Target, a transcriptional regulator from Streptomyces (possibly a single domain): MSRCALCEAEFAPAPRGRPSRFCSDRCRKARHQRERTLRAQVERYNRLARLNPEPYSSMWASMAADAQADLSKLS

Starting binder, a 124-residue nanobody: QVQLQESGGGLVQAGGSLKLSCTASGLISEFDILGWFRQIARKKREFVASIDVLGGSTNYLDSVKGRFIISRDDAKNTLYLQMNSLKPEDTAVYYCAALGIYDPGPPFDFKVYWGQGTQVTVSS

This is the structural model for those sequences.
């Protein structure tokens, strides 16, 4: 039995071919979309942190760090 | 023009709890970010907690994570900060803020509305 890289559900791997990390095409596509969204958020919030003074810079940096942590969990 | 007003501050012993409220003259649901900031005496105002209005994600200053909980009630048009396990170093004037973000094109700005502040004093 395998475990889906997105939803963590157990699934039976295909008897032939390359082993899949995902229980479905839906989960595979959702994982890639989530990754793209998180990468864009990290870039946007880091940019805002660089361009703005305190106390706002720390807020933007915190939001970027949280998005980066979520992105790292997808690896 | 949006006016924000904090309430719920006061004196509390270390380890105690307080819940701050922030009411607005305009709809808080129309902003991009709602947040709490604080100013400790002789220091600059610092970020404490925020909510991304559309996504609902919350973010916290590291030193308050696990002790403070930001929330909102759109029906009451009110932002909250539940503060638990309070420490003397949490003593500050607490401000609510509402931010509208302008996207895209540099430089990007945001418009901020601030409350008047409410004093929280934590005694040892």
């Amino acid at each position: 039995m395998s475990r889906c890289a997105l939803c963590e559900a157990e699934f039976a791997p295909a008897p032939r071919g390359r082993p899949s990390r995902f229980c479905s095409d839906r989960c595979r596509k959702a994982r890639h979309q989530r990754e793209r969204t998180l990468r864009a958020q990290v870039e946007r919030y880091n940019r805002l942190a660089r361009l703005n003074p305190e106390p706002y810079s720390s807020m933007w940096a915190s939001m970027a760090a949280d998005a980066q942590a979520d992105l790292s969990k997808l690896s | 023009q949006v006016q924000l007003q904090e309430s719920g501050g006061g004196l509390v012993q270390a380890g105690g709890s307080l819940k701050l409220s922030c009411t607005a003259s305009g709809l808080i649901s129309e902003f991009d970010i709602l947040g709490w900031f604080r100013q400790i005496a002789r220091k600059k105002r610092e970020f404490v907690a925020s909510i991304d209005v559309l996504g609902g994600s919350t973010n916290y200053l590291d030193s308050v994570k696990g002790r403070f909980i930001i929330s909102r009630d759109d029906a009451k048009n009110t932002l909250y900060l539940q503060m638990n396990s309070l420490k003397p170093e949490d003593t500050a004037v607490y401000y609510c803020a509402a931010l509208g973000i302008y996207d895209p094109g540099p430089p990007f700005d945001f418009k901020v509305y601030w409350g008047q502040g409410t004093q929280v004093t934590v005694s040892s």

The site is a largely helical stretch of the target, from Gln41 to Asp70. Initially, the nanobody's three CDR loops and neighboring framework residues gather around target Tyr56, Met59, Trp60 and Met63. Residues are numbered sequentially along each chain, without an antibody scheme. All structures, and all gains or losses in binding, are computed rather than measured. Each round alters the parent sequence, the best nanobody up to that point.

Round 1 puts proline in place of Phe108 and alanine in place of Asp109, both in CDR3, and is computed to be favorable. Phe108 rests against target Arg47, whereas the proline's backbone hydrogen-bonds to target Asn52. Ala109 grazes target Leu48, where the aspartate has no lasting partner, and binder Asp103 gains a salt bridge to Arg47. Proline may steady the loop in a useful shape. Both replacements are kept.

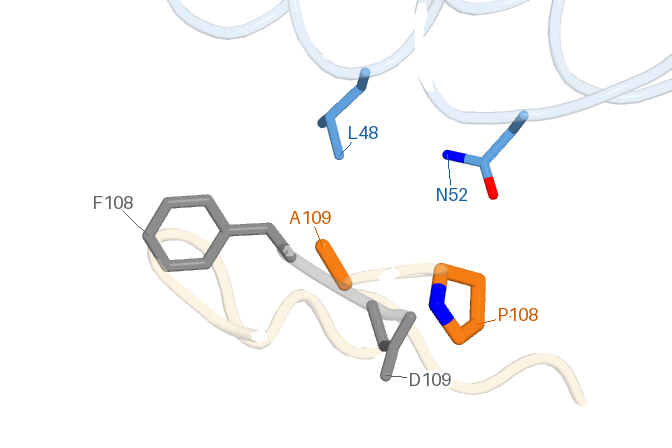
Pro108 and Ala109 near target Leu48 and Asn52, with the old binder overlaid on the new pose; old side chains are gray, new ones orange and target residues blue. In every panel, a dashed line is a polar contact in that particular model; the description keeps to bonds found in a majority of the models.

Round 2, with valine in place of Asp52 and tyrosine in place of Asn59 in CDR2, is predicted to bind worse. Hydrogen bonds to target Tyr45 and Asp66, respectively, disappear. Valine scarcely reaches target Met63, while tyrosine still lies against Met63 and Asp66, perhaps too large to reproduce the polar contact. The parent sequence stands.

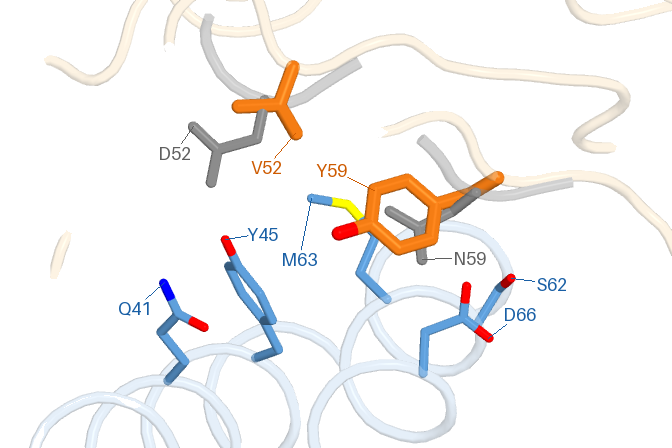
Val52 and Tyr59 with target Tyr45, Met63 and Asp66.

Round 3 has valine in place of Ile101 and asparagine in place of Val112 in CDR3, and the calculation strongly disfavors it. In the parent sequence, Ile101 meets target Arg44 and Trp60, and Val112 meets target Tyr56. The variant cannot be placed reliably, so neither the shorter nor the more polar side chain can be singled out.

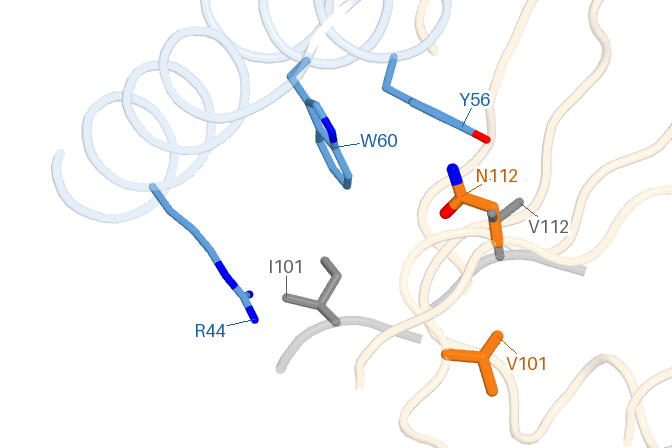
Val101 and Asn112 laid onto the earlier pose, near target Arg44, Tyr56 and Trp60.

In round 4, with valine in place of Ile33 (CDR1) and phenylalanine in place of Leu99 (CDR3), the modelled interaction gets stronger. Val33 retains target Trp60 and Met63 and adds Met59. Leucine reaches only Trp60, but the phenyl ring spans target Tyr56, Met59 and Trp60, plausibly covering this hydrophobic patch more fully. The pair is carried forward.

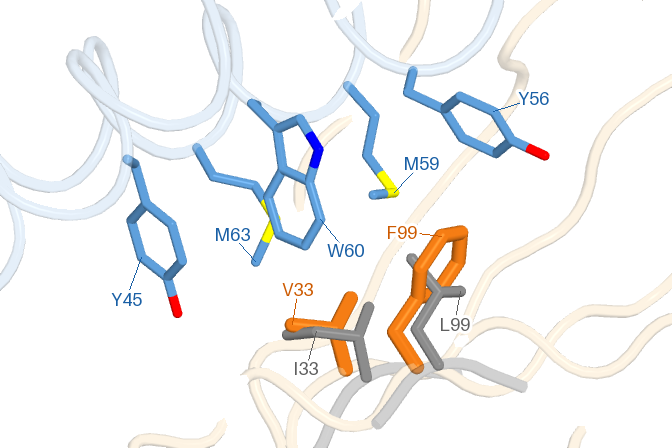
Val33 and Phe99 with target Tyr56, Met59, Trp60 and Met63.

Round 5 places glutamine in place of Asp103 and isoleucine in place of Phe110 in CDR3, and is predicted to bind far worse. Neutral glutamine forfeits the salt bridge to target Arg47. Isoleucine keeps target Trp60 but loses the ring's contacts with Asn52 and Tyr56, and the hydrogen bond from binder Pro108 also goes. Both charge and aromatic surface may matter.

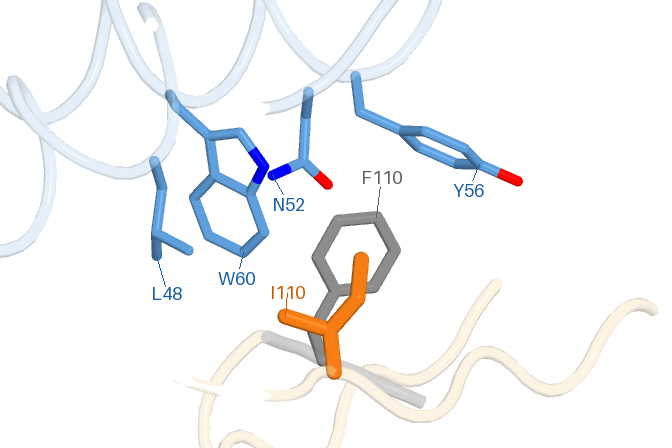
Ile110 with target Asn52, Tyr56 and Trp60.

Round 6 combines valine in place of Asp52, tyrosine in place of Asn59 and tryptophan in place of Phe99, and is computed to be very unfavorable. No dependable complex emerges. The CDR2 pair is already disfavored in round 2, and the larger indole may also crowd the space beside target Tyr56, Met59 and Trp60, though the parent sequences differ.

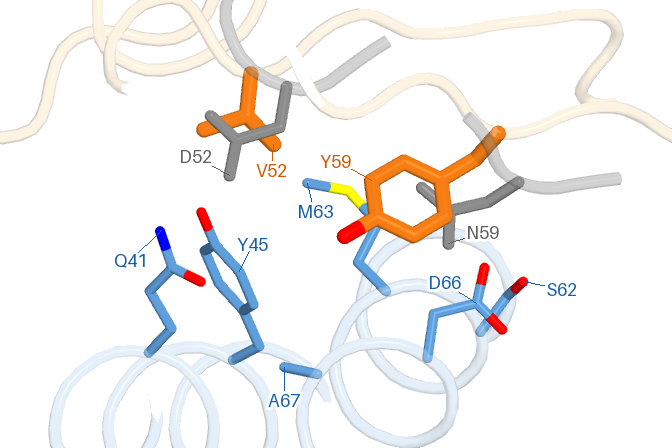
Val52 and Tyr59 near target Tyr45, Ser62, Met63 and Asp66.

Round 7 introduces proline in place of Asp52, serine in place of Asn59 and alanine in place of Val112, and is favored by the calculation. Proline stays against target Met63 but gives up the hydrogen bond to Tyr45, which thus appears dispensable. Serine hydrogen-bonds to target Asp66, where asparagine had bonded to the Ser62 backbone, and alanine still touches target Tyr56. Binder Ser50 now reaches Met63 and the backbone of binder Gly55 bonds to target Gln41, suggesting that compact residues let CDR2 settle closer. All three replacements enter the parent sequence.

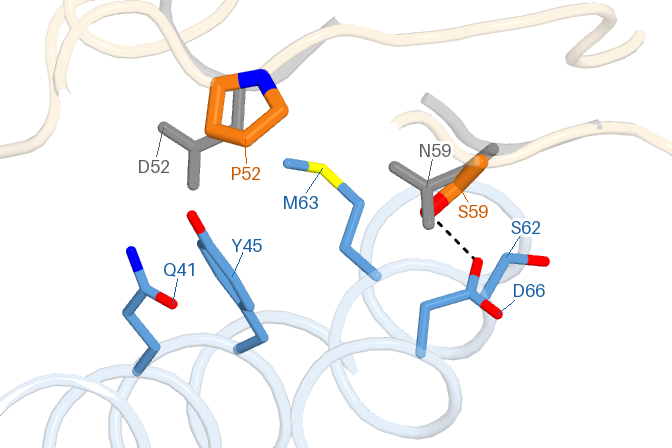
Pro52 and Ser59 with target Tyr45, Ser62, Met63 and Asp66.

With methionine in place of Val33 and histidine in place of Gly55 in round 8, the modelled interaction gets much weaker. Methionine holds target Met63 but loses Trp60, and histidine only brushes target Gln41, without the backbone hydrogen bond. Binder Ser50, Ile101 and Pro108 also lose contacts, so the added bulk may unsettle the wider interface.

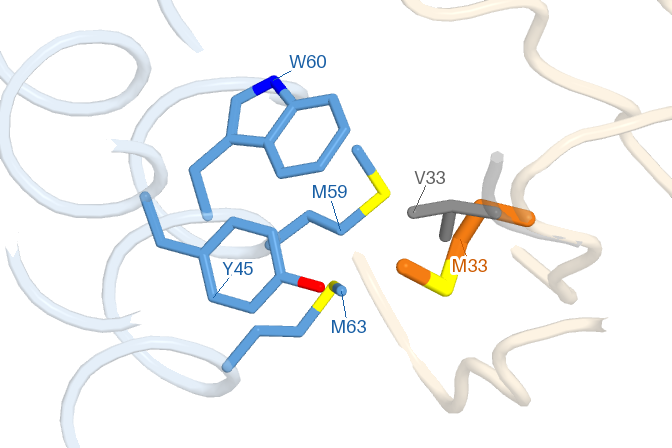
Met33 with target Met59, Trp60 and Met63.

Round 9 tries leucine in place of Ile101, phenylalanine in place of Tyr102 and serine in place of Ala109, and predicted binding is essentially unchanged. Leucine meets the same target residues as its isomer: Arg44, Leu48 and Trp60. Neither ring at 102 engages the target steadily. Serine trades faint contacts with target Leu48 and Leu51 for a hydrogen bond to Arg47, without evident net benefit. The parent sequence is retained.

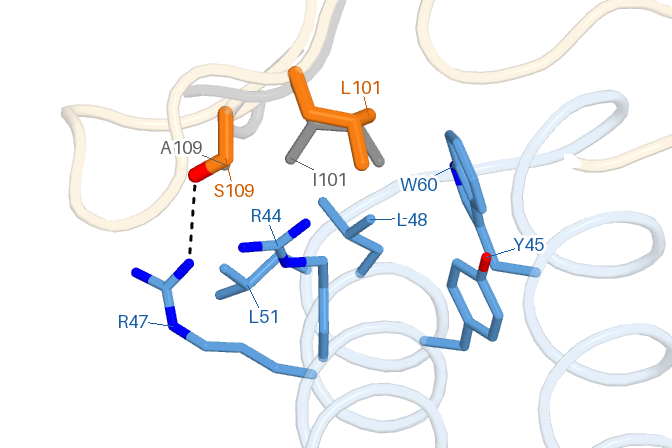
Leu101 and Ser109 with target Arg44, Arg47, Leu48 and Trp60.

Round 10, with leucine in place of Val33 and isoleucine in place of Thr58 (CDR2), is computed to be unfavorable. Leucine adds target Met59 to Trp60 and Met63, and residue 58 remains marginal to target Asp66. However, binder Ser50 and Pro52 lose Met63, and Gly55 loses its bond to target Gln41. A longer residue at 33 may displace CDR2.

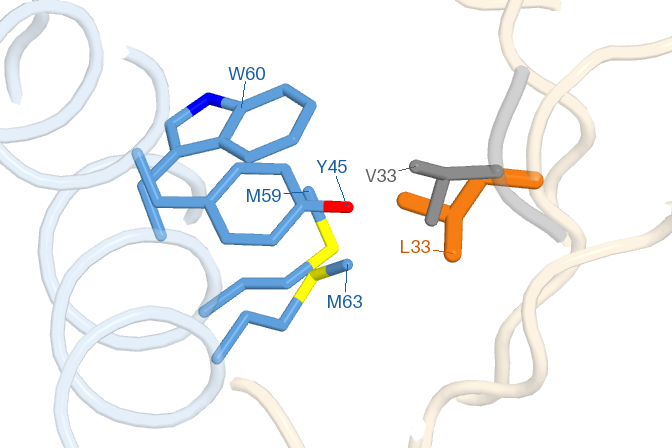
Leu33 with target Met59, Trp60 and Met63.

Round 11 carries isoleucine in place of Ser59 and arginine in place of Phe99, and is predicted to bind much worse. The binding mode is unresolved, but chemistry suggests two liabilities: isoleucine cannot hydrogen-bond to target Asp66, and arginine would bring a charge among target Tyr56, Met59 and Trp60.

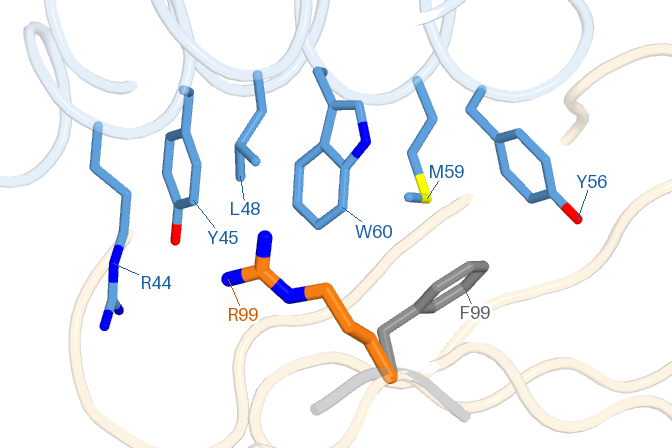
Arg99 laid onto the earlier pose, beside target Tyr56, Met59 and Trp60.

In round 12, leucine in place of Ser50 and tryptophan in place of Pro52, both in CDR2, are strongly disfavored by the calculation. Leucine keeps target Met59 and Met63, and tryptophan adds target Tyr45 to Met63. Yet binder Val33 loses target Trp60, and binder Gly55 and Ser57 lose hydrogen bonds to target Gln41 and Asp70. The large side chains probably prop the loop away.

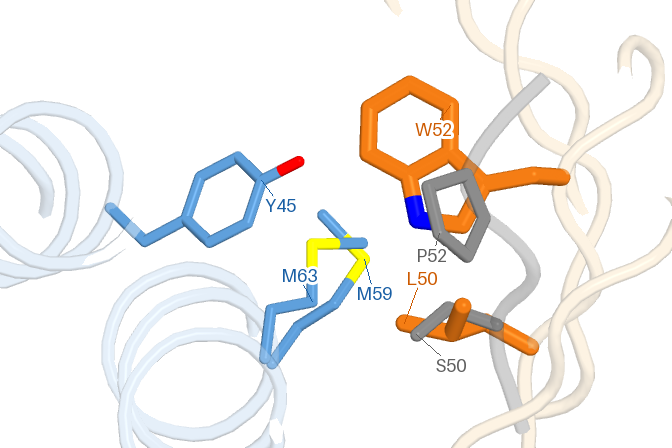
Leu50 and Trp52 with target Tyr45, Met59 and Met63.

Round 13 puts asparagine in place of both Pro52 and Ser59, and the modelled interaction gets weaker. Binder residue 52 exchanges contact with target Met63 for a hydrogen bond to Tyr45, while residue 59 touches target Asp66 without bonding to it. The Ser50–Met63 and Gly55–Gln41 contacts of round 7 vanish, suggesting that the Tyr45 bond does not compensate for looser CDR2 seating.

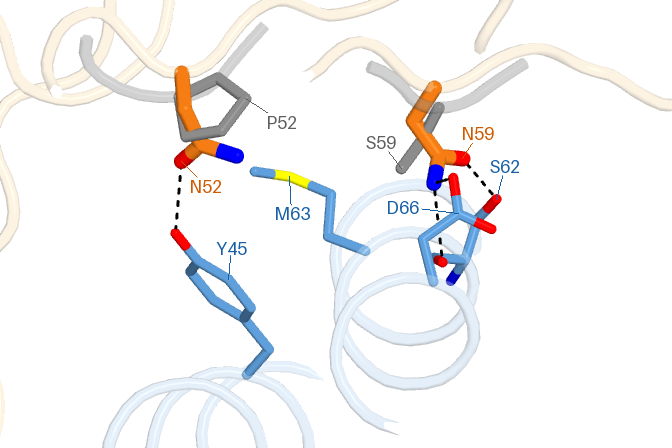
Binder Asn52 and Asn59 with target Tyr45, Met63 and Asp66.

Round 14, with lysine in place of Ser57 (CDR2), threonine in place of Phe99 and methionine in place of Pro107 (CDR3), is predicted to bind worse. Lysine turns the hydrogen bond with target Asp70 into a salt bridge but approaches the like charge of target Lys73. Threonine loses target Tyr56 and merely skims Met59 and Trp60, while methionine preserves contact with target Leu51. The missing ring is a plausible cause, though not isolated.

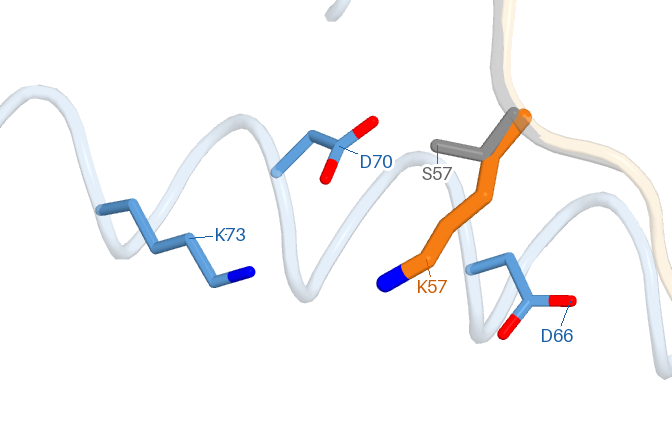
Lys57 with target Asp66, Asp70 and Lys73.

Round 15 has phenylalanine in place of Ser50 and arginine in place of Ala112, and is computed to be highly unfavorable. Phenylalanine keeps target Met59 but loses Met63, and arginine remains against target Tyr56. The nanobody shifts, and its framework residues Phe37 and Phe47 lose Met59, consistent with little room at position 50.

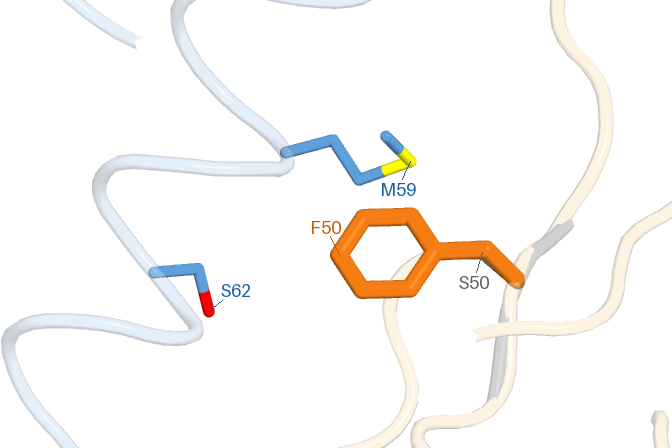
Phe50 near target Met59 and Ser62, with the old binder overlaid on the new pose.

In round 16, isoleucine in place of Pro108 and valine in place of Ala109 leave the modelled interaction about the same. Isoleucine lacks the backbone bond to target Asn52 but lies along target Arg44, Arg47 and Leu48, which may compensate. Valine, like alanine, is peripheral to Leu48. Neither is adopted.

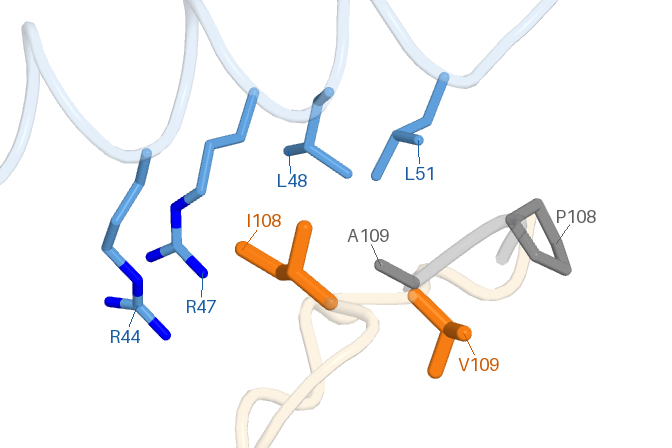
Ile108 and Val109 near target Arg44, Arg47 and Leu48, with the old binder overlaid on the new pose.

Round 17, with valine in place of Gly55 and asparagine in place of Ala112, is computed to be roughly neutral and is not adopted. The backbone bond to target Gln41 and the contact with target Tyr56 both persist. Tolerance of Asn112 hints that Val101 is the greater problem in round 3, although the background differs.

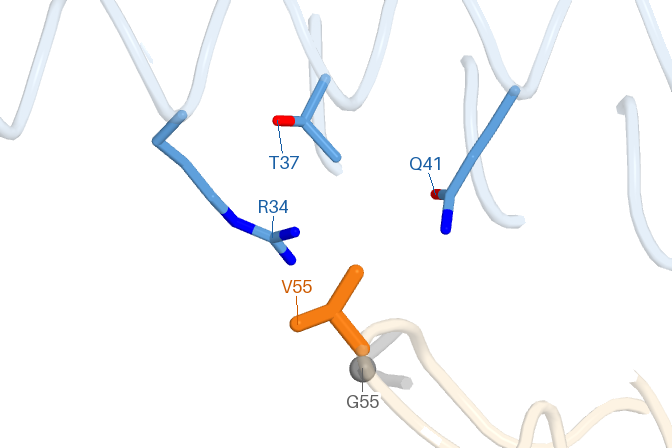
Val55 with target Arg34, Thr37 and Gln41.

The best design is that of round 7, which includes the replacements of rounds 1 and 4 and is predicted, with a confidently modelled interface, to bind far better than the starting nanobody: QVQLQESGGGLVQAGGSLKLSCTASGLISEFDVLGWFRQIARKKREFVASIPVLGGSTSYLDSVKGRFIISRDDAKNTLYLQMNSLKPEDTAVYYCAAFGIYDPGPPPAFKAYWGQGTQVTVSS

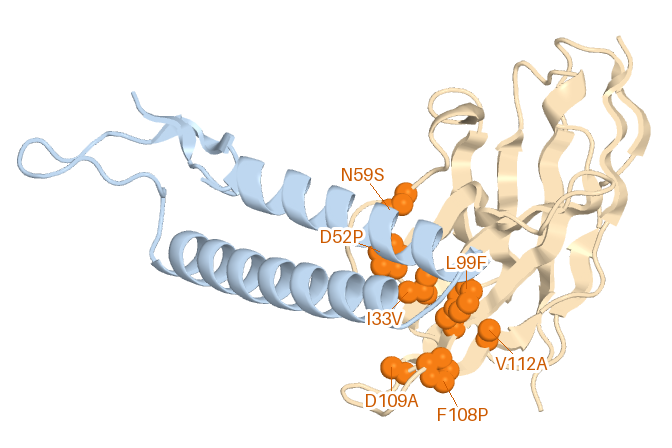
The final complex, with the target pale blue, the binder pale orange and side chains that differ from the start as orange spheres.

The predictions favor close coverage of target Tyr56, Met59, Trp60 and Met63. On the binder, this means phenylalanine at 99 and 110, valine at 33, and isoleucine or leucine at 101, supported by framework Phe37, Phe47 and Trp114. They favor compact CDR2 residues: Ser50 and Pro52 against Met63, with Ser57, Ser59 and the backbone at 55 hydrogen-bonding to target Asp70, Asp66 and Gln41. An acid at binder position 103 suits the target's arginines, pairing with Arg44 in the final model. Binder positions 102, 108, 109 and 112 appear more permissive.

The calculation disfavors designs with bulk at binder positions 50, 52 or 59, longer chains at 33, a polar, charged or oversized residue at 99, or loss of the ring at 110. Because replacements come in groups, each of these preferences is an inference.